# Nanobody variants against a Listeria GntR family transcriptional regulator

Target, a GntR family transcriptional regulator from Listeria: MENRKRRLEETAYNYILAQIINGTLKPGDFVNQRELADTLNMSRTPIKSALSQLAGEGYIRILPYNGTFVAYKHEAFGNGEGRL

Starting nanobody, numbered sequentially along the chain: QVQLVESGGGLVQAGGSLRLSCAASGLTSSIVINAWFRRAPGKEREFVAAIKHSLGTTYYADSVKGRFTISRDHAKNTVSLQMNSLRPEDTAVYYCAAWVRRLSSSTGQYEYIHYWGQGTRVTVSA

Predicted structure:
């Protein structure tokens, strides 16, 4: 049970982080916990645990009365696109 | 600050291989994720692959799974993208990216800065 719960949390963590890295979840996007639970075929408990870990690492912001959101990021210049 | 320099791009026939390299310098100990993105002519930049430093977990776009492999040499602060079975649709400028984590002194929270290299051009001929 402990190992299964940890595996579910790791699966959720890696899935959510992958969505942030690849741009599917963009800075400022709302993170829908029910939708994630349905997509991953798991309860919301491991989803909440993964989101808490991601928030502690700065990828996610949990706002008590407003919801859970992807954190904003800064970009540095130099990619050749002339980006700000 | 972090500086990223890509190399290894060029012209290759379809079915061929190339290995891209990205050298990181500066305050590299704060890099937590390295990634490759690409931009084809007339298209928006798209994700290719990423590697998380802490456990070496890798992430791939569906279009490159099984053909591309991202790897990292921690000692040399380099990340590589091995590209096999190349197709004309892989033609793009490939950008190395680094996600730097910093602890904000004003908020006490981690924040991320994304650094980008200048890109290396890959052309795959039919």
């Amino acid at each position: 049970m402990e190992n299964r719960k940890r595996r579910l949390e790791e699966t959720a963590y890696n899935y959510i982080l992958a969505q942030i890295i690849n741009g599917t979840l963009k800075p400022g996007d709302f993170v829908n916990q029910r939708e994630l639970a349905d997509t991953l075929n798991m309860s919301r408990t491991p989803i909440k645990s993964a989101l808490s870990q991601l928030a502690g690492e700065g990828y996610i912001r949990i706002l008590p009365y407003n919801g859970t959101f992807v954190a904003y990021k800064h970009e540095a210049f130099g990619n050749g696109e002339g980006r700000l | 600050q972090v500086q990223l320099v890509e190399s290894g791009g060029g012209l290759v026939q379809a079915g061929g291989s190339l290995r891209l390299s990205c050298a990181a310098s500066g305050l590299t100990s704060s890099i937590v994720i390295n990634a490759w993105f690409r931009r084809a002519p007339g298209k928006e930049r798209e994700f290719v692959a990423a590697i998380k430093h802490s456990l070496g977990t890798t992430y791939y776009a569906d279009s490159v799974k099984g053909r591309f492999t991202i790897s990292r040499d921690h000692a040399k602060n380099t990340v590589s993208l091995q590209m096999n079975s190349l197709r004309p649709e892989d033609t793009a400028v490939y950008y190395c990216a680094a996600w730097v984590r910093r602890l904000s002194s004003s908020t006490g929270q981690y924040e991320y800065i994304h650094y980008w290299g200048q890109g290396t051009r890959v052309t795959v001929s039919a």

All structures and binding effects described here were computed, and none was measured.

## 1. Ile33Leu

Ile33Leu in CDR1 was predicted to bind more weakly than the starting design, which remained the parent. Isoleucine lay against target Ile21 and Tyr59, whereas leucine reached only Ile21. New contacts elsewhere, including a salt bridge from binder Lys52 to target Glu57, did not compensate, suggesting that the β-branched shape fitted this hydrophobic patch better.

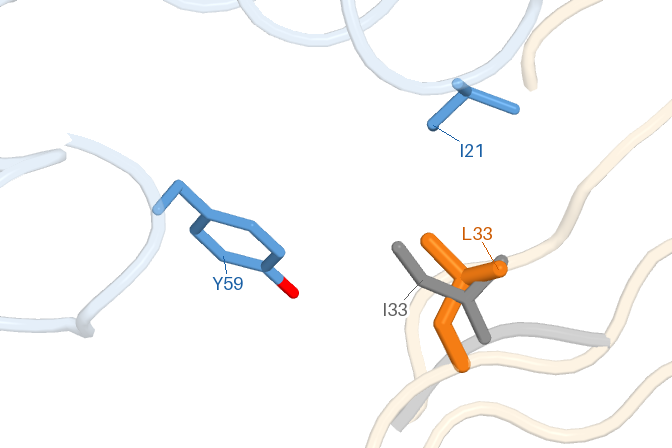
Ile33Leu beside target Ile21 and Tyr59, with the old side chain gray, the new one orange and target residues blue. Here and below, any dashes link polar atoms that lie close in one sampled model; a bond that most other predictions lack is treated as absent in the text.

## 2. Tyr59Leu

Tyr59Leu in the binder's CDR2 scored below the parent. The tyrosine had hydrogen-bonded to target Asn14 while covering Ala18 and Ile21 on the same helix. Leucine cannot make that bond, but the variant could not be placed reliably, so its contacts were unknown.

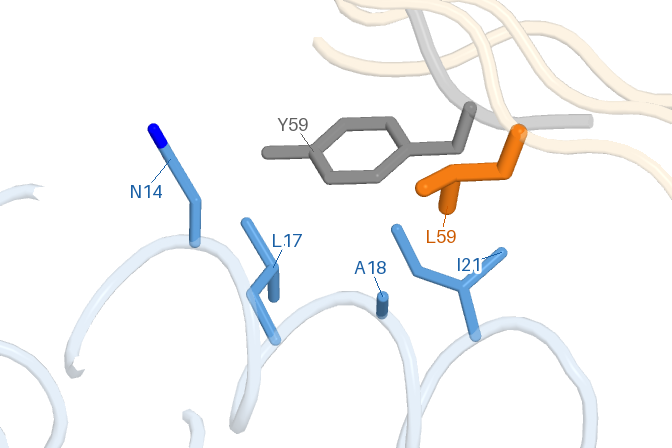
Tyr59Leu with target Asn14, Leu17, Ala18 and Ile21.

## 3. His114Met

His114Met in CDR3 was computed to be favorable and was carried forward. Like histidine, methionine rested against target Lys73 and Glu75 and made backbone hydrogen bonds with His74 and Ala76. Binder Trp99 gained contact with target Lys73. A flexible, nonpolar side chain may have settled better along this loop, though its unchanged contacts gave no clear explanation.

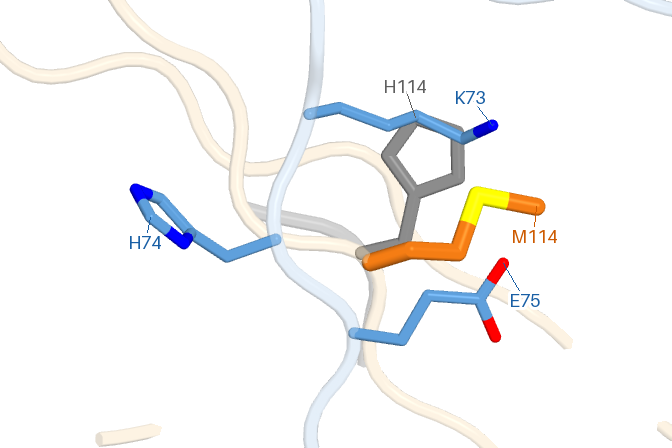
His114Met with target Lys73, His74 and Glu75.

## 4. Trp99Phe

The CDR3 mutation Trp99Phe was predicted to be harmful. Tryptophan spanned target Ile20, Ile21, Tyr59 and Lys73, of which phenylalanine retained only Ile21. The smaller ring was probably unable to bridge the helix and the neighboring loops.

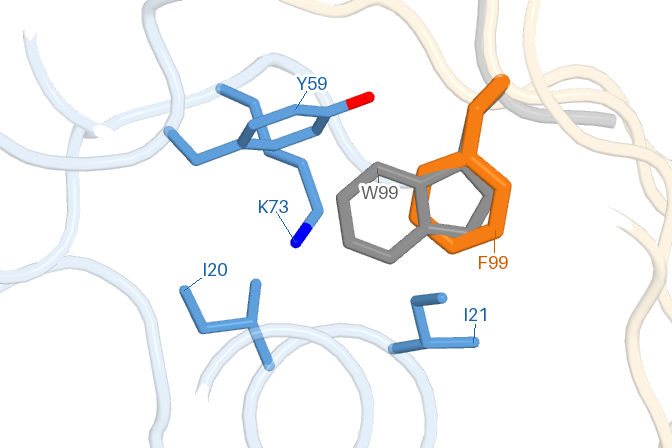
Trp99Phe with target Ile20, Ile21, Tyr59 and Lys73.

## 5. Leu55Gly

Leu55Gly in CDR2 scored about level with the parent and was not kept. Neither residue made lasting contact with the target, which may explain why the side chain was dispensable here. A backbone hydrogen bond between binder Trp116 and target Gly78 disappeared without evident cost.

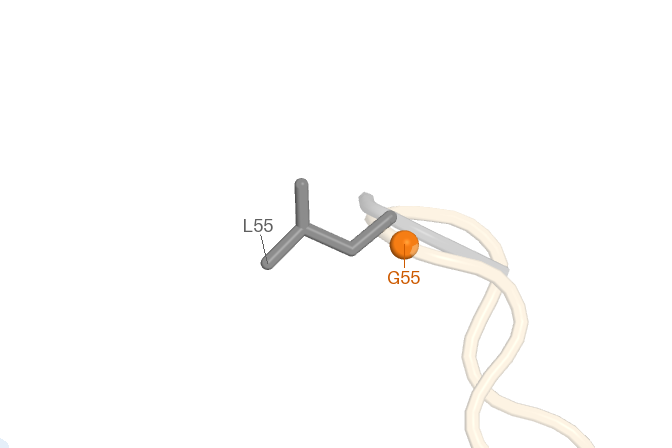
Leu55Gly, with no target residue near enough to be drawn.

## 6. Tyr112Asp

With Tyr112Asp in CDR3, the nanobody was predicted to bind far more weakly. Tyrosine had covered target Gly58 and Tyr59 and hydrogen-bonded to the Glu57 backbone. Aspartate lay against target Lys73 instead, keeping only the backbone bond to His74, and binder Gln109 and Tyr110 lost contacts with target Arg61 and Glu57, respectively. A charge probably suited this partly nonpolar site poorly, especially near an acidic target residue.

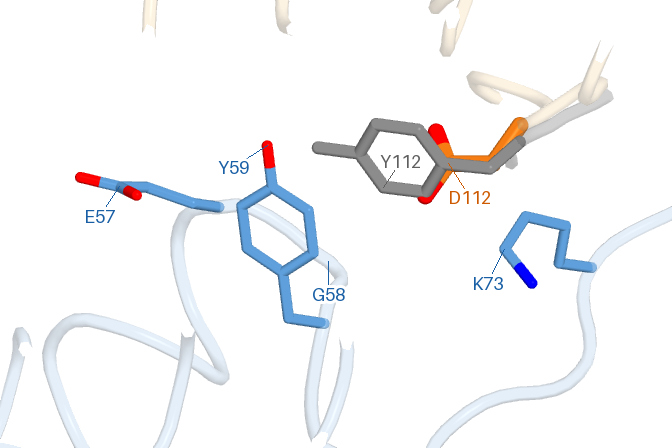
Tyr112Asp with target Glu57, Gly58, Tyr59 and Lys73.

## 7. Tyr110Gly

Tyr110Gly in CDR3 was computed to be unfavorable. Tyrosine had leaned on target Glu57, with its backbone hydrogen-bonded to Arg61, while glycine merely grazed Gly58 and Arg61. Binder Arg101 picked up contacts with target Glu57, but the lost packing and a more flexible loop may have outweighed them.

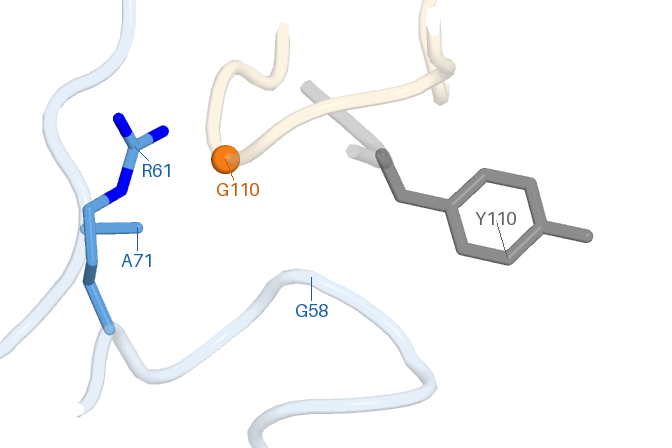
Tyr110Gly with target Gly58, Arg61 and Ala71, the old binder overlaid on the new pose.

## 8. Gln109Tyr

The Gln109Tyr variant scored below the parent. In CDR3, glutamine both touched and hydrogen-bonded to Arg61 on a target strand. Tyrosine kept the contact without the bond, and binder Tyr110 came away from target Glu57. Added bulk apparently could not replace the polar interaction.

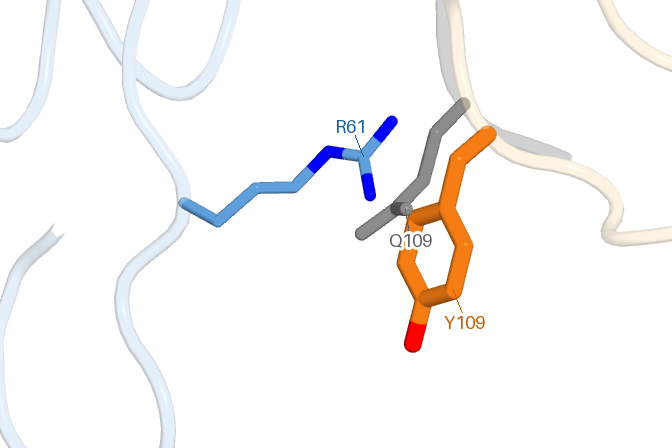
Gln109Tyr with target Arg61.

## 9. Tyr115Ile

Tyr115Ile, at the end of CDR3, was predicted to be harmful. The tyrosine sat against target Ala76, which isoleucine hardly reached, and binder Gln118 lost contact with target Asn79. A β-branched side chain may have fitted poorly beside this loop.

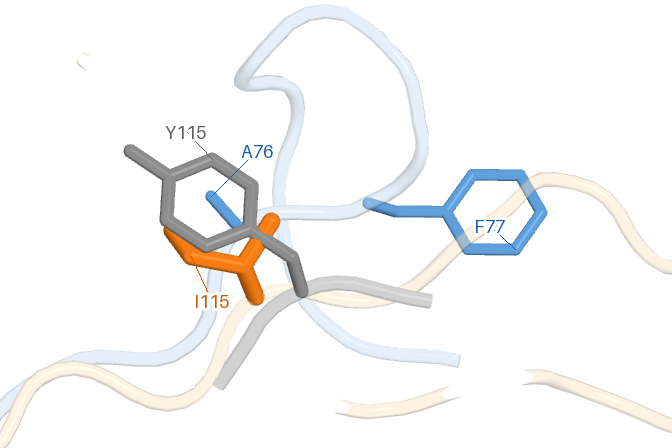
Tyr115Ile with target Ala76 and Phe77.

## 10. Tyr59Leu

Binder Tyr59Leu, now made in the parent carrying Met114, was predicted to bind far more weakly. Leucine touched only target Ala18, giving up the hydrogen bond to Asn14 and the packing against Asn14 and Ile21. This helix face seemed to need tyrosine's pairing of a broad ring with a polar tip.

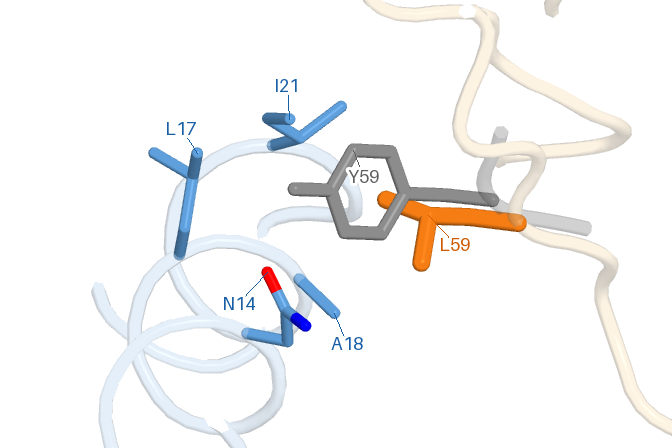
Tyr59Leu in the Met114 parent, with target Asn14, Leu17, Ala18 and Ile21.

## 11. Lys52Leu

Lys52Leu in CDR2 scored far below the parent. Lysine had donated a hydrogen bond to target Tyr13, which the shorter, nonpolar leucine cannot do. That loss may have contributed, but the variant had no dependable pose in which to check it.

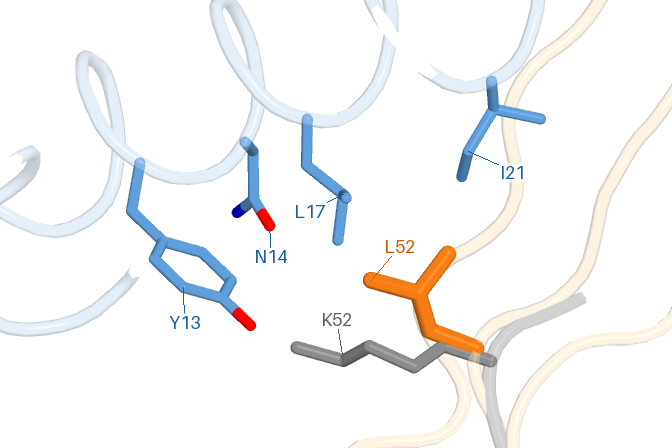
Lys52Leu overlaid on the parent's pose, with target Tyr13, Asn14, Leu17 and Ile21.

## 12. Trp99Gln

Trp99Gln was computed to be strongly unfavorable. Glutamine touched and hydrogen-bonded to target Tyr59 but abandoned Ile20, Ile21 and Lys73. Binder Tyr110 also lost its hold on target Glu57 and Arg61. Together with Trp99Phe, this suggested that a large hydrophobic surface mattered more here than an added hydrogen bond.

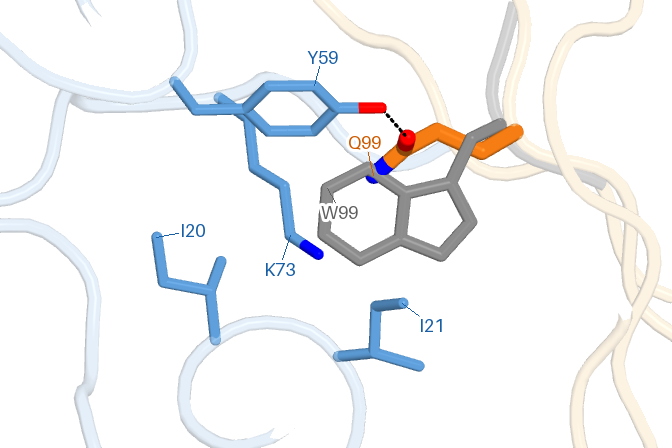
Trp99Gln with target Ile20, Ile21, Tyr59 and Lys73.

## 13. Tyr112Val

The Tyr112Val variant was predicted to bind more tightly and became the parent. Valine gave up the hydrogen bond to target Glu57, kept the packing on Gly58 and Tyr59, and added Tyr72. The pose shifted, and the residue's backbone partner changed from target His74 to Lys73.

Binder Ile33 and Lys52 gained contact with target Leu17, and binder Arg45 formed a salt bridge with target Glu81. In exchange, binder Tyr59 lost its bond to target Asn14, and binder Trp99 left target Ile20 and Tyr59. Read alongside Tyr112Asp, this implied a need for nonpolar character rather than a ring, although the gain could not be traced to any one contact.

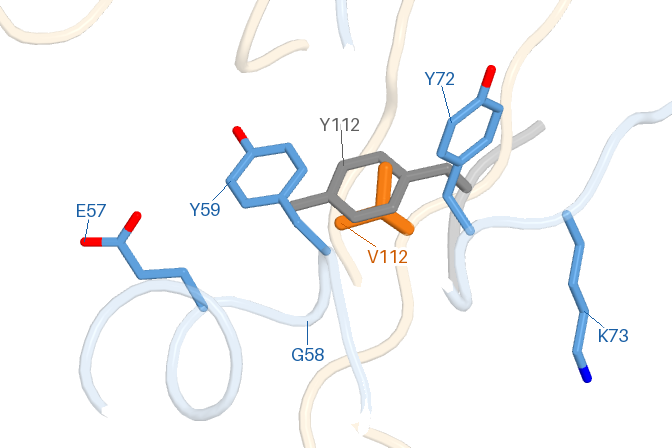
Tyr112Val with target Glu57, Gly58, Tyr59, Tyr72 and Lys73.

## 14. Tyr115Asn

Tyr115Asn was predicted to be harmless but no better, so tyrosine stayed. In the shifted pose, this binder position rested on target Glu75, and asparagine preserved that contact. The ring appeared unnecessary in this arrangement.

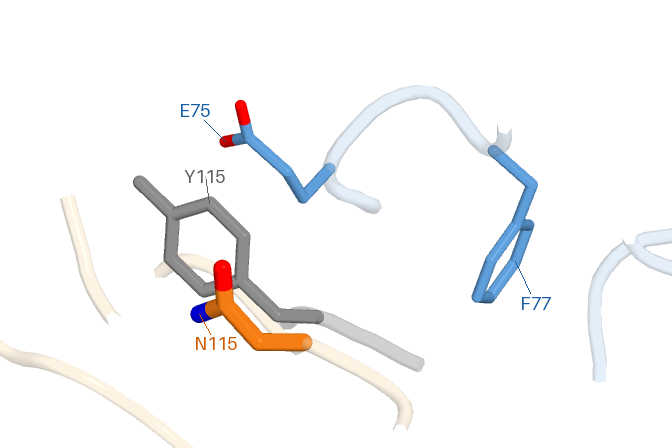
Tyr115Asn with target Glu75 and Phe77.

## 15. Val32Phe

Val32Phe in CDR1 scored far below the parent. Valine only brushed target Tyr59, whereas phenylalanine packed against it, but the salt bridge from binder Arg45 to target Glu81 was lost. The local contacts did not explain so large a drop, though the bulky ring may have disturbed the wider fit.

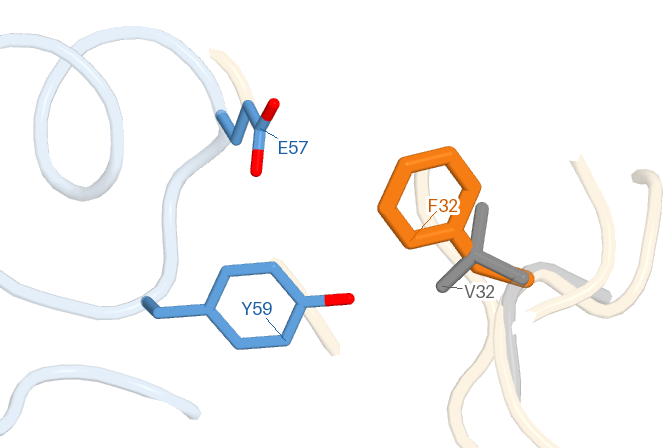
Val32Phe with target Glu57 and Tyr59.

## 16. Val32Asp

Val32Asp was predicted to be helpful and was carried forward. Aspartate turned the marginal contact with target Tyr59 into packing and a hydrogen bond, despite lying near the like charge of Glu57. Binder Lys52 traded its bond to target Tyr13 for a salt bridge with Glu57, plausibly offsetting the repulsion. Binder Ala50 and Leu55 met target Ile21 and Tyr13, respectively, while binder Glu111 lost a salt bridge to target Lys73.

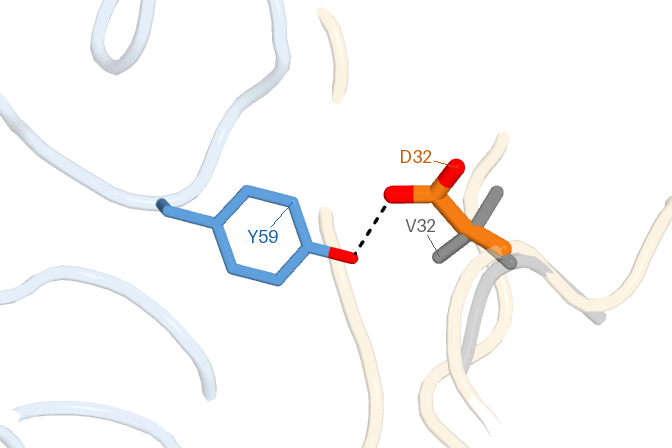
Val32Asp with target Tyr59.

## 17. Lys52Asp

Lys52Asp was computed to be highly unfavorable. Lysine had lain along target Leu17 and paired with Glu57. With aspartate, the nanobody adopted a different pose in which the new residue scarcely met target Asn14 and Tyr15. Reversing the charge probably put too much negative charge around target Glu57 and binder Asp32.

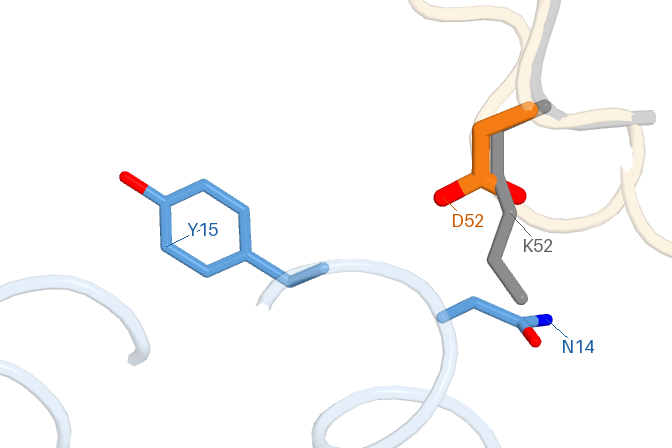
Lys52Asp with target Asn14 and Tyr15, the old binder overlaid on the new pose.

## 18. Asp32Thr

The Asp32Thr variant was predicted to bind more weakly. Threonine removed the like-charge pairing with target Glu57 and kept a hydrogen bond to target Tyr59, but no longer packed against it. Binder Arg101 and Leu55 also lost contact with target Glu57 and Tyr13, respectively. The hydrogen bond alone therefore seemed insufficient to explain aspartate's advantage.

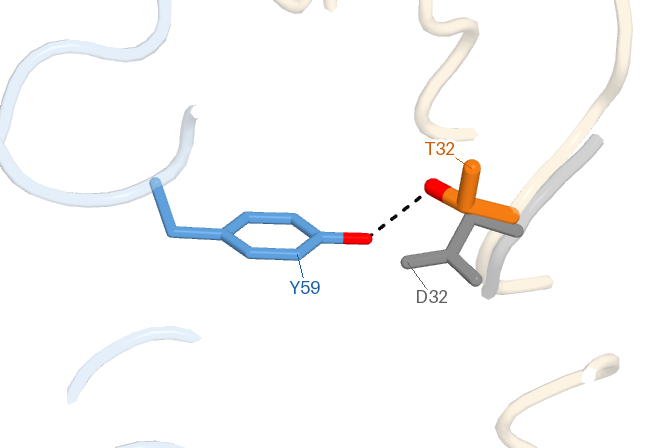
Asp32Thr with target Tyr59.

## 19. Tyr115His

Tyr115His scored about the same as the parent and was not adopted. Histidine kept the packing against target Glu75 and added a hydrogen bond to it. That bond may have done little more than replace interactions with water.

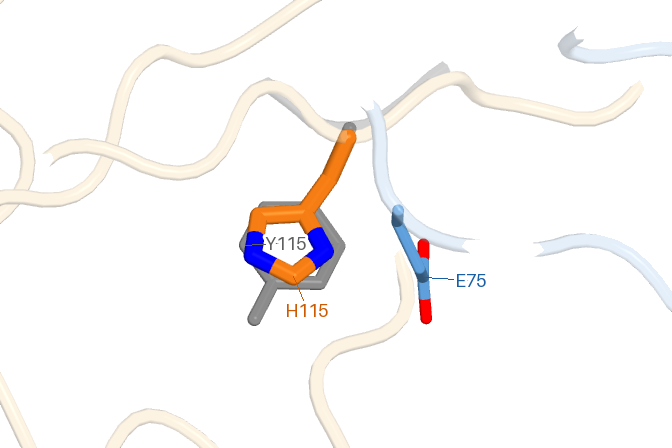
Tyr115His with target Glu75.

## The final design

The best design overall carried Val32Asp/Tyr112Val/His114Met. It was predicted to bind far more tightly than the starting nanobody, with a confidently modelled interface.

Final sequence: QVQLVESGGGLVQAGGSLRLSCAASGLTSSIDINAWFRRAPGKEREFVAAIKHSLGTTYYADSVKGRFTISRDHAKNTVSLQMNSLRPEDTAVYYCAAWVRRLSSSTGQYEVIMYWGQGTRVTVSA

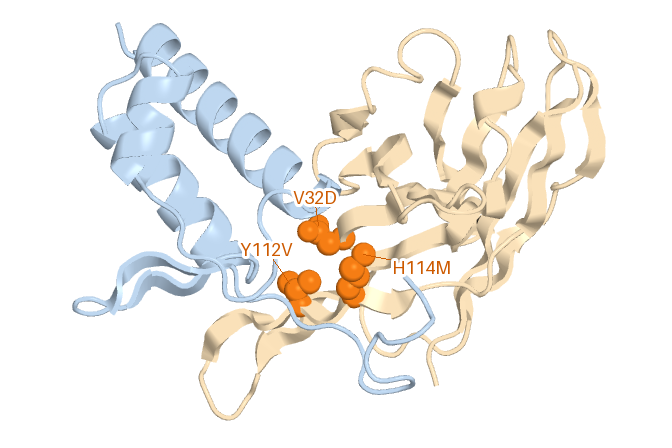
The final complex, with the target pale blue, the binder pale orange and the side chains of Val32Asp/Tyr112Val/His114Met as orange spheres.

## What this target wants from a binder

The predictions favored hydrophobic cover over target Leu17, Ile21 and Tyr59. Binder Trp99 and Ile33 supplied much of it, with Phe47 and Ala50 alongside, and even conservative replacements at 99 and 33 were unfavorable. Binder position 59 favored tyrosine, which in the final model lay on the helix and again hydrogen-bonded to target Asn14.

Near target Glu57 and Tyr59, the preferred binder residues were a long, positive lysine at 52 and a small, hydrogen-bonding aspartate at 32, with Arg101 also engaging the glutamate. Along the target loop from Tyr72 to Glu75, the predictions favored backbone pairing with CDR3, supported by nonpolar Val112 and Met114. Binder Gln109 and Tyr110 mattered before the pose shifted but were outside the final interface. Position 115 accepted asparagine or histidine after the shift, and Leu55 was dispensable when it made no steady contact.

The largest predicted penalties, and so the binder changes most worth avoiding, came from phenylalanine at 32, leucine or aspartate at 52, leucine at 59, glutamine at 99 and aspartate at 112.